Designing an antibody against an acyl carrier protein

The target is an acyl carrier protein from Henriciella sp., one of a family that carries growing acyl chains between enzymes. The site spans a largely hydrophobic helical face, an adjoining loop and the C-terminal tail.

Target sequence: MQINPDLILDYFGNELFIDTSEITNETVLFSSGLIDSFNMINLIMFIEETCQTKITPSEITLDNLDSIEKILTFLSDRSTGD

Starting antibody Fv: VH: EVQLQESGAELMKPGASVKISCKATGYTVASHYTEWIKQRPGHSLEWIGEIYPKRGYIYYNEKVKGKVTFTADASSNTAYMQLSSLTSEDSAVYYCARAAPAGNYWGQGTTLTVSS VL: DIELTQSPATLSVTPGDSVSLSCRASQSVEFFLHWYQQKSHESPRLLIKYGFSRASGIPSRFSGSGSGTDFTLSINSVETEDFGVYFCQQTLSEPETFGGGTKLDIK

Co-folded model of the target and the binder:
């Protein structure tokens, strides 16, 4: 189960109802206010289900999650699970 | 399919050590948190801690610090929990798990009985 | 450590009854609260994650609500296979903790 930018963008558009036309891998997500804290929990749940992994509360940080690029980098060591 | 298979029941004397194994099938132990949970008869579940081998992360509940050691072996895809200096308070069922929120995969439980 | 207090300790019901089980945290766990079912001599089975989200394969008669400190597991029209012990678990703060459980018995 490999997460990729298109899966994240599809989730943003289809499940969070966010306009993704201007979102790039470098777009600031949470600190810009584009995605609020409730949608952060929903995004965490989506990642956990898709990757079949646990994201601990201590791993929920802007350094790990504040852009698609950061999310993919954070998850890179989990790509060997399946 | 994902499965966790624990080692069999253990009957031990006080003061001994025991090592419980948890062999994973269908995923790589090194890339996941493996959690360990204790359940004494008639008691609730007690979270012992967790290990993420690839990140070098280990957490022990303070209540069991010094009694418990987690390890993992990538070649056998197996996580281990060692309990030392056993007492009757260590008699319980021990589960390894990939539990909530990431999944619902639990070993079948290992019954440990410590009696003199 | 975050203490989880479950109530009632035991519920005796007839199949077809609807029930609510309570879990109260000693401090806010936000949405990091999960519900399990455990039958005699079995491993726990995940029912609800993050207070509200049904785990895969869980019947719709199970539902969860709440956030912060007060959480509820509801079972609409209890079936005979639902009898057992129900535990809540918080995963916000290490060490993770479980409630003391609610036993659902046949009346």
């Amino acid at each position: 189960m490999q997460i990729n930018p298109d899966l994240i963008l599809d989730y943003f558009g289809n499940e969070l109802f966010i306009d993704t036309s201007e979102i790039t891998n470098e777009t600031v997500l949470f600190s810009s206010g584009l995605i609020d804290s409730f949608n952060m929990i929903n995004l965490i749940m989506f990642i956990e289900e898709t990757c079949q992994t646990k994201i601990t509360p201590s791993e929920i940080t802007l350094d790990n999650l504040d852009s698609i690029e950061k999310i993919l980098t954070f998850l890179s060591d989990r790509s060997t699970g399946d | 399919e994902v499965q966790l298979q624990e080692s069999g029941a253990e009957l031990m004397k006080p003061g001994a050590s025991v090592k419980i194994s948890c062999k994973a099938t269908g995923y790589t132990v090194a890339s996941h948190y493996t959690e360990w949970i204790k359940q004494r008869p008639g008691h609730s579940l007690e979270w012992i801690g967790e290990i993420y081998p690839k990140r070098g992360y280990i957490y022990y509940n303070e209540k069991v610090k010094g009694k418990v050691t987690f390890t993992a072996d990538a070649s056998s895809n197996t996580a281990y929990m060692q309990l030392s200096s056993l007492t009757s308070e260590d008699s319980a069922v021990y589960y390894c798990a990939r539990a909530a929120p990431a999944g619902n995969y639990w070993g079948q439980g290992t019954t440990l009985t410590v009696s003199s | 450590d975050i203490e989880l207090t479950q109530s009632p300790a035991t519920l005796s019901v007839t199949p077809g009854d609807s029930v609510s089980l309570s879990c109260r945290a000693s401090q806010s766990v936000e949405f990091f609260l999960h519900w399990y079912q455990q039958k005699s001599h079995e491993s726990p089975r995940l029912l609800i994650k993050y207070g509200f989200s049904r785990a895969s394969g869980i019947p719709s008669r199970f539902s969860g609500s709440g956030s912060g400190t007060d959480f509820t597991l509801s079972i609409n029209s209890v079936e005979t296979e639902d009898f057992g012990v129900y535990f809540c678990q918080q995963t916000l703060s290490e060490p993770e903790t479980f409630g003391g459980g609610t036993k659902l018995d046949i009346k």

All structures and binding effects described here come from prediction rather than measurement. HC and LC mark the antibody's heavy and light chains, each numbered sequentially; residues without a prefix belong to the target.

Initially, LC aromatics cover Ile41, Met45 and Pro57, while HC Glu35, HC Glu50 and LC Glu96 form salt bridges with Lys54. The HC loops also reach Gln52 and Arg78. Each variant is compared with the parent sequence, the best design so far.

1. What does HC Tyr52Trp + HC Ala100Val do? It comes out ahead in the prediction and becomes the parent sequence. In CDR-H2, tryptophan lies against Arg78 as tyrosine did, offering a broader ring; in CDR-H3, valine grazes Lys54 where alanine had no steady contact. Elsewhere, LC Phe31 gains Phe38 and Ile41, and LC Phe52 gains Phe38. This extra hydrophobic burial may outweigh lost hydrogen bonds to Glu59 and Phe74.

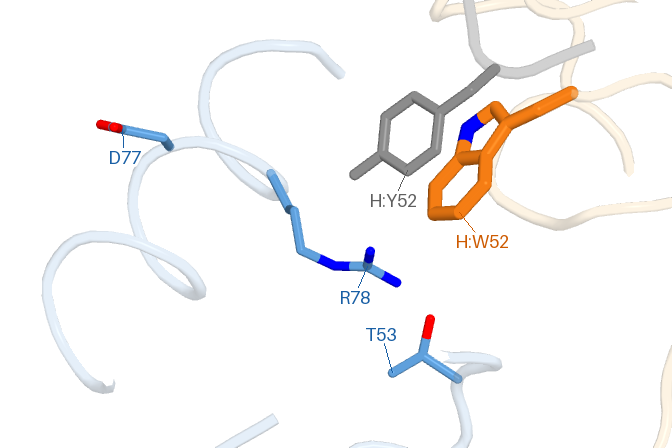
HC Tyr52Trp beside Thr53, Asp77 and Arg78, with the old side chain gray, the new one orange and target residues blue. Each close-up shows one of several predicted models, with close polar atoms joined by dashes; only those that persist from model to model count as bonds in the text.

2. How does HC Ser31Asp + HC Pro101Ser + LC Ser53Ala fare? It scores above the parent sequence, and these substitutions are kept. HC Pro101 only rested against Glu48, whereas serine hydrogen-bonds to it, a plausible source of the gain. LC Ala53 retains the Met45 contact with a less polar side chain, and HC position 31 gives up a faint touch on Asp82.

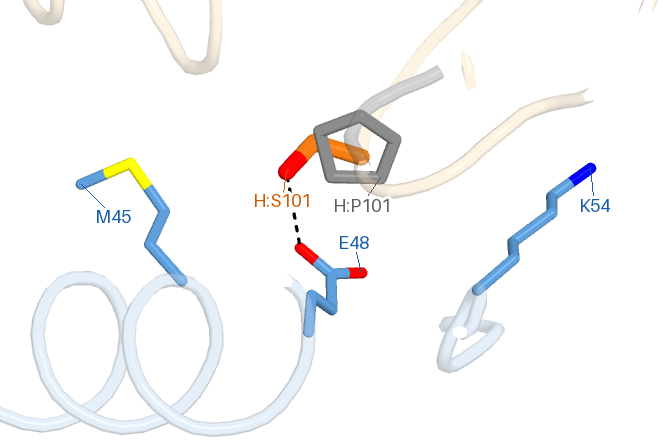
HC Pro101Ser with Met45, Glu48 and Lys54.

3. What happens with HC Trp52Phe + HC Ser101Trp + LC Phe52Asn? It falls far behind in the prediction, with no reliable docking arrangement. The replaced residues contacted Arg78, Glu48 and the Phe38/Ile41/Met45 patch, respectively. Tryptophan may crowd the serine's space and asparagine seems ill suited to a greasy patch, but neither explanation is tested alone.

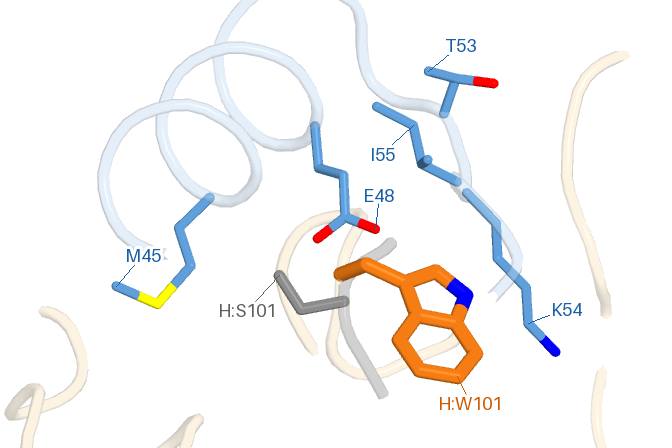
HC Ser101Trp with Met45, Glu48, Thr53, Lys54 and Ile55.

4. And HC Val100Thr + LC Phe52Asn? This pair is predicted to impair binding severely. Threonine keeps valine's Gln52 contact but trades Glu48 for Thr53. In CDR-L2, asparagine loses hold of Phe38, Ile41 and Met45, while LC Phe31 releases Phe38 and LC Phe32 releases Ile41. Uncovering this hydrophobic face is the likelier cost.

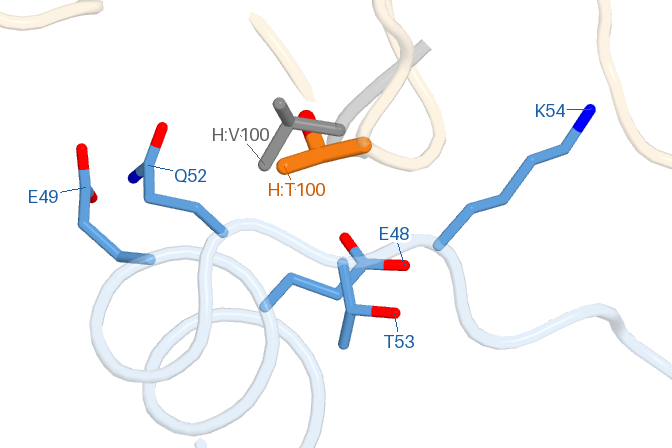
HC Val100Thr with Glu48, Glu49, Gln52, Thr53 and Lys54.

5. What is the effect of HC Tyr33Asp + HC Glu35Phe + LC Leu92His? The variant scores below the parent sequence. In CDR-H1, aspartate gains a salt bridge to Lys54 but drops tyrosine's Thr56 contact, and phenylalanine forfeits the glutamate's bridge. Histidine only brushes Pro57, where leucine sat firmly. Contacts with Arg78 also fade, so relocating the charge apparently cannot offset the lost packing.

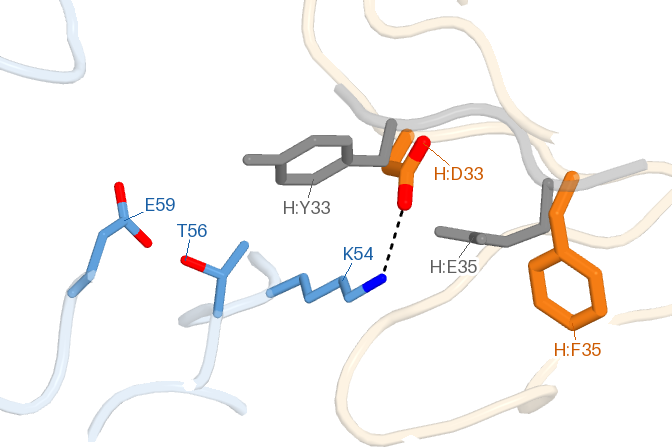
HC Tyr33Asp + HC Glu35Phe with Lys54, Thr56 and Glu59.

6. Where does HC Tyr33Thr + HC Val100Asp + LC Phe32Ser land? It scores far below the parent sequence and yields no trustworthy complex. The smaller replacements remove rings that covered Lys54 and Thr56 (HC Tyr33) and Ile41, Pro57 and Ile60 (LC Phe32). Aspartate may also be repelled by Glu48, which valine contacted.

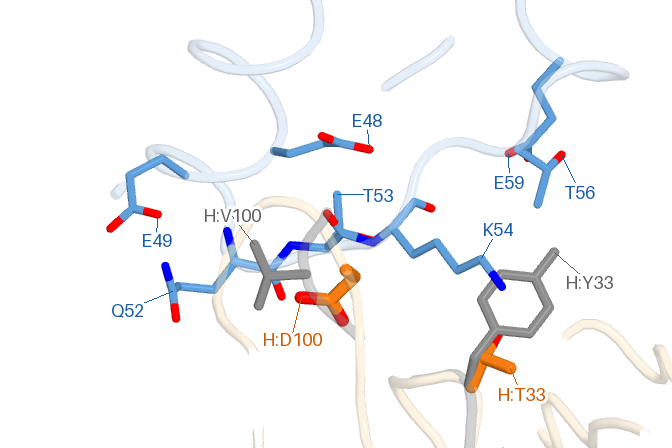
HC Val100Asp + HC Tyr33Thr laid onto the parent's pose, with Glu48, Glu49, Gln52, Thr53, Lys54, Thr56 and Glu59.

7. Does HC Tyr105Leu + LC Glu96Gly change anything? Predicted binding is about level, and the parent sequence stays. Leucine loses a marginal Gln52 contact, and glycine removes a CDR-L3 salt bridge to Lys54. The HC glutamates may suffice for that lysine, or a new backbone hydrogen bond between HC Ser101 and Thr53 may compensate.

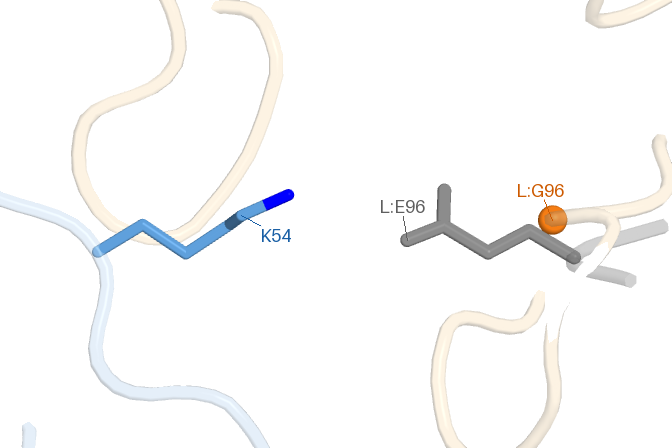
LC Glu96Gly with Lys54.

8. What follows from HC Glu35Asp + LC Phe52Leu? The variant comes out behind in the prediction. The shorter acid still pairs with Lys54, but leucine makes none of phenylalanine's steady contacts with Phe38, Ile41 and Met45. Hydrophobicity alone seems insufficient here; the ring's reach and flat shape probably matter.

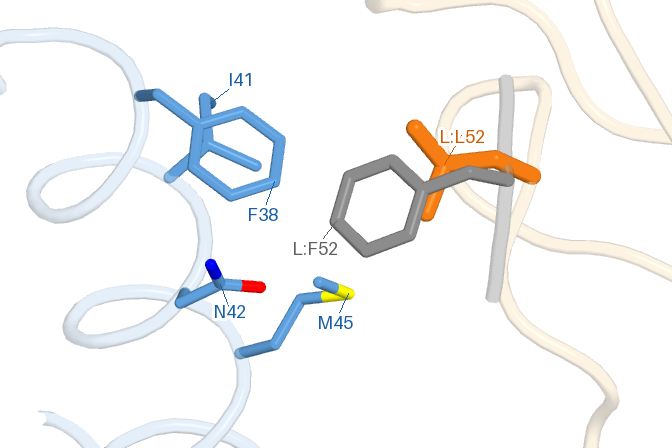
LC Phe52Leu with Phe38, Ile41, Asn42 and Met45.

9. How about HC Arg55Tyr + HC Ser101His + HC Tyr105Leu + LC Phe32Leu? It scores well below the parent sequence, and its placement is uncertain. The substitutions remove the arginine that hydrogen-bonded to the Asp77 and Arg78 backbone, the serine that bonded to Glu48, and the ring over Ile41, Pro57 and Ile60. HC Tyr105Leu, present in variant 7 without net harm, is the least likely cause.

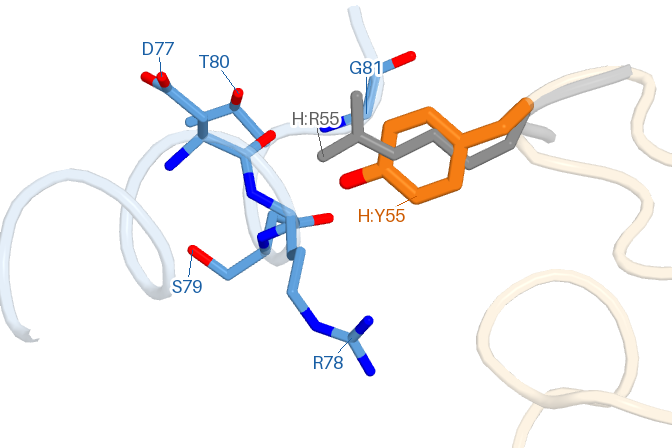
HC Arg55Tyr laid onto the parent's pose, with Asp77, Arg78, Ser79, Thr80 and Gly81.

10. What comes of HC Lys54Thr + HC Ala99Asp + HC Ser101Tyr + LC Phe52His? The prediction puts it far behind. HC Thr54 skims the tail much as lysine did, and HC Asp99 contacts the target's Lys54 without a salt bridge. Tyrosine abandons Glu48 for Lys54 and the Ile55 backbone, while the more polar histidine keeps Phe38 but loses Ile41 and Met45. New contacts around Lys54 seem a poor exchange for those along the helix.

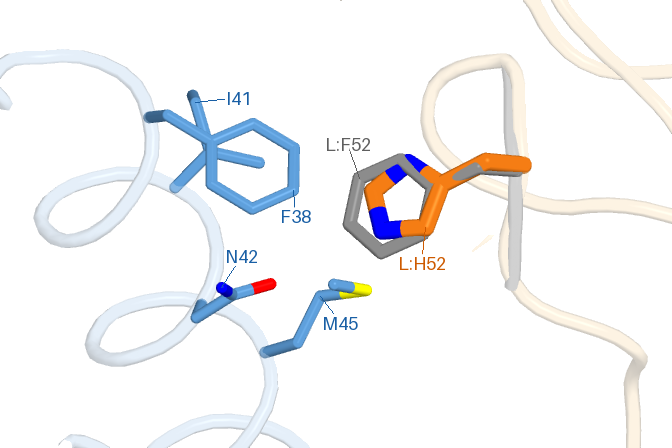
LC Phe52His with Phe38, Ile41, Asn42 and Met45.

11. How does HC Tyr33Gln + HC Arg55Pro + LC Phe31Lys compare? It is predicted to impair binding markedly. Glutamine holds Lys54 but loses Thr56, and lysine holds Ile41 but loses Phe38. Proline, which cannot donate hydrogen bonds, loses the arginine's grip on Asp77 and Arg78. The cost may be spread across these separate regions.

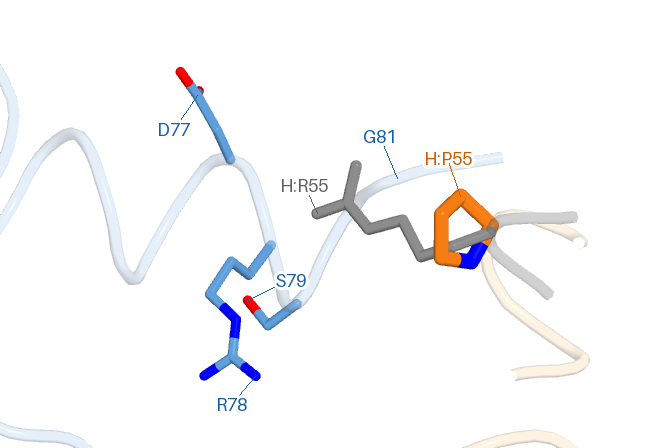
HC Arg55Pro with Asp77, Arg78, Ser79 and Gly81.

12. What about HC Arg98Lys + HC Gly103Leu + HC Tyr105Arg + LC Pro95Gln? The set is predicted to improve binding and is carried forward. Lysine preserves arginine's hydrogen bond to the Gln52 backbone; the other new residues make no steady target contact. HC Val100 shifts from Glu48 to Glu49 and HC Ser101 gains a backbone bond with Thr53, while LC Lys49 loses its bridge to Glu49. CDR-H3 may sit better, though the contacts do not clearly explain the gain.

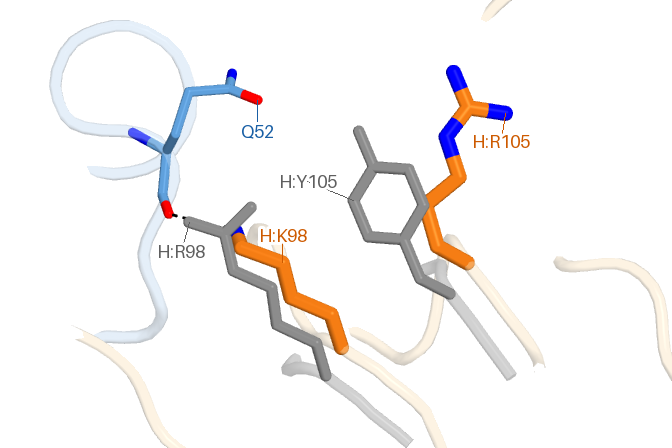
HC Arg98Lys + HC Tyr105Arg with Gln52.

13. What does LC Phe32Tyr + LC Lys49Phe + LC Tyr50Leu bring? It scores far below the new parent sequence. LC Tyr32 swaps Ile60 for Ile41, and the framework's LC Phe49 gains packing on Met45 and Glu49. LC Leu50 keeps only Met45, losing Ile41 and the hydrogen bond to Glu48. The old tyrosine's combination of ring and hydroxyl probably suits this mixed surface better.

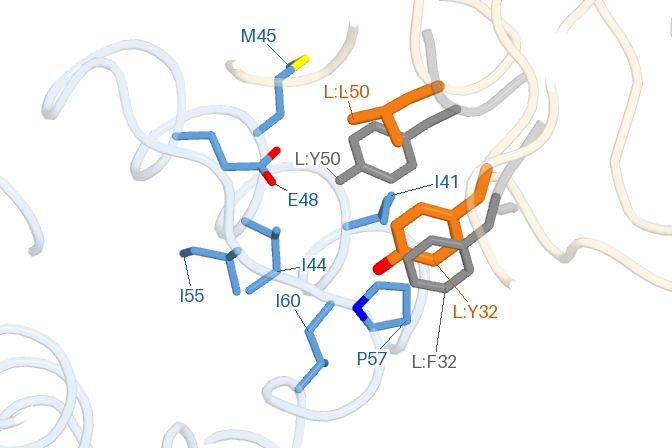
LC Tyr50Leu + LC Phe32Tyr with Ile41, Ile44, Met45, Glu48, Ile55, Pro57 and Ile60.

14. How does HC His32Leu + HC Ala99Glu perform? It comes out behind in the prediction. Leucine cannot reproduce histidine's hydrogen bond to the Gln52 backbone, and HC Lys98 loses its own, though it still bonds to that residue. Glutamate adds a Lys54 salt bridge where alanine only packed, but HC Glu35 loses one, suggesting that the acids compete.

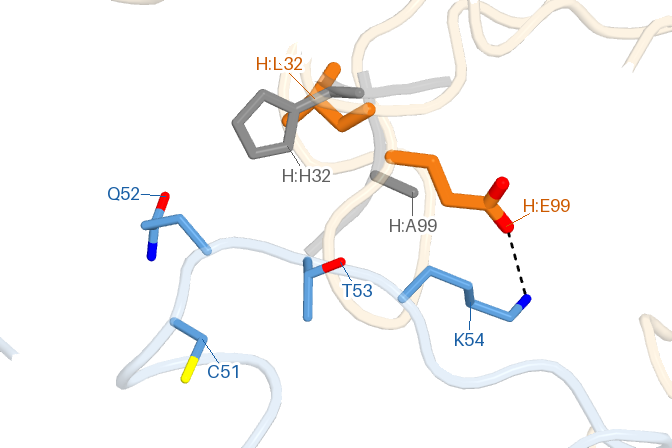
HC Ala99Glu + HC His32Leu with Cys51, Gln52, Thr53 and Lys54.

15. What results from HC Val100Ser + HC Ser101Met + LC Phe52Tyr? Predicted binding is greatly impaired. Serine trades valine's Glu49 contact for Thr53, and methionine lies against Glu48 and Glu49 without the former hydrogen bonds to Glu48 and Thr53. Tyrosine bonds to Asn42 and keeps Phe38 and Met45, but loses Ile41. The weakened CDR-H3 anchoring could explain much of the drop.

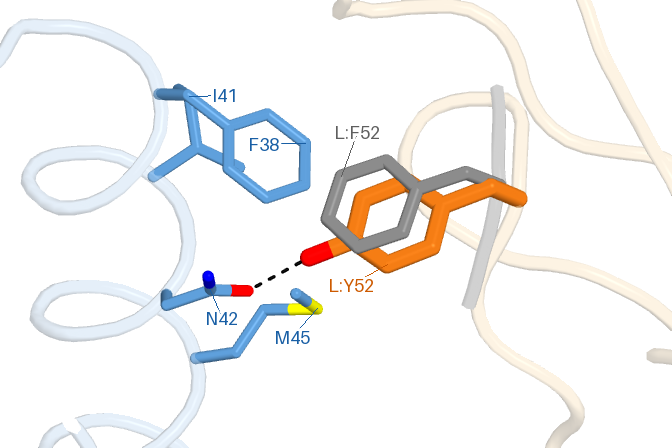
LC Phe52Tyr with Phe38, Ile41, Asn42 and Met45.

The best design is variant 12, which also carries the substitutions of variants 1 and 2. It comes out far ahead of the start in the prediction, with a confidently modelled interface.

Final sequence: VH: EVQLQESGAELMKPGASVKISCKATGYTVADHYTEWIKQRPGHSLEWIGEIWPKRGYIYYNEKVKGKVTFTADASSNTAYMQLSSLTSEDSAVYYCAKAVSALNRWGQGTTLTVSS VL: DIELTQSPATLSVTPGDSVSLSCRASQSVEFFLHWYQQKSHESPRLLIKYGFARASGIPSRFSGSGSGTDFTLSINSVETEDFGVYFCQQTLSEQETFGGGTKLDIK

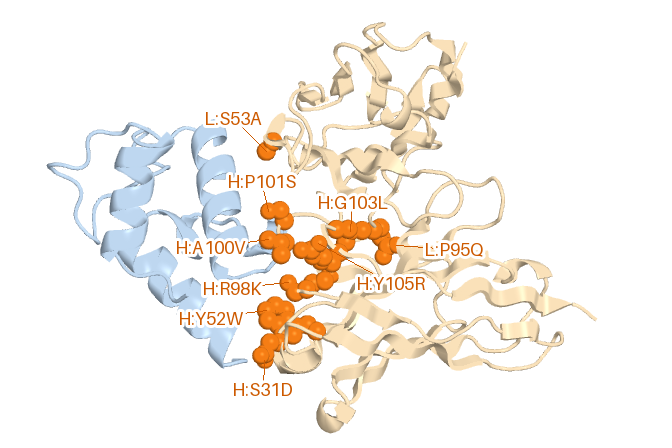
The final complex, with the target pale blue, the antibody pale orange and side chains that differ from the start as orange spheres.

What does this target want? Substitutions came in groups, so preferences at single positions are inferences. The predictions favor aromatic cover over Phe38, Ile41, Met45, Pro57 and Ile60, supplied by phenylalanines at LC 31, 32 and 52 and supported by LC Leu92. Glu48 suits hydroxyl donors, LC Tyr50 and the small HC Ser101, with nonpolar HC Val100 alongside. Lys54 suits the acids at HC 35 and 50 and the ring of HC Tyr33, while LC Glu96 appears dispensable. The Gln52 backbone takes hydrogen bonds from HC His32 and HC Lys98, and the Arg78 region suits HC Trp52 and a long donor such as HC Arg55.

The predictions argue against trading the LC rings for polar or aliphatic side chains, placing bulky residues at HC 101 or polar ones at HC 100, and adding acids around Lys54 at the expense of existing contacts.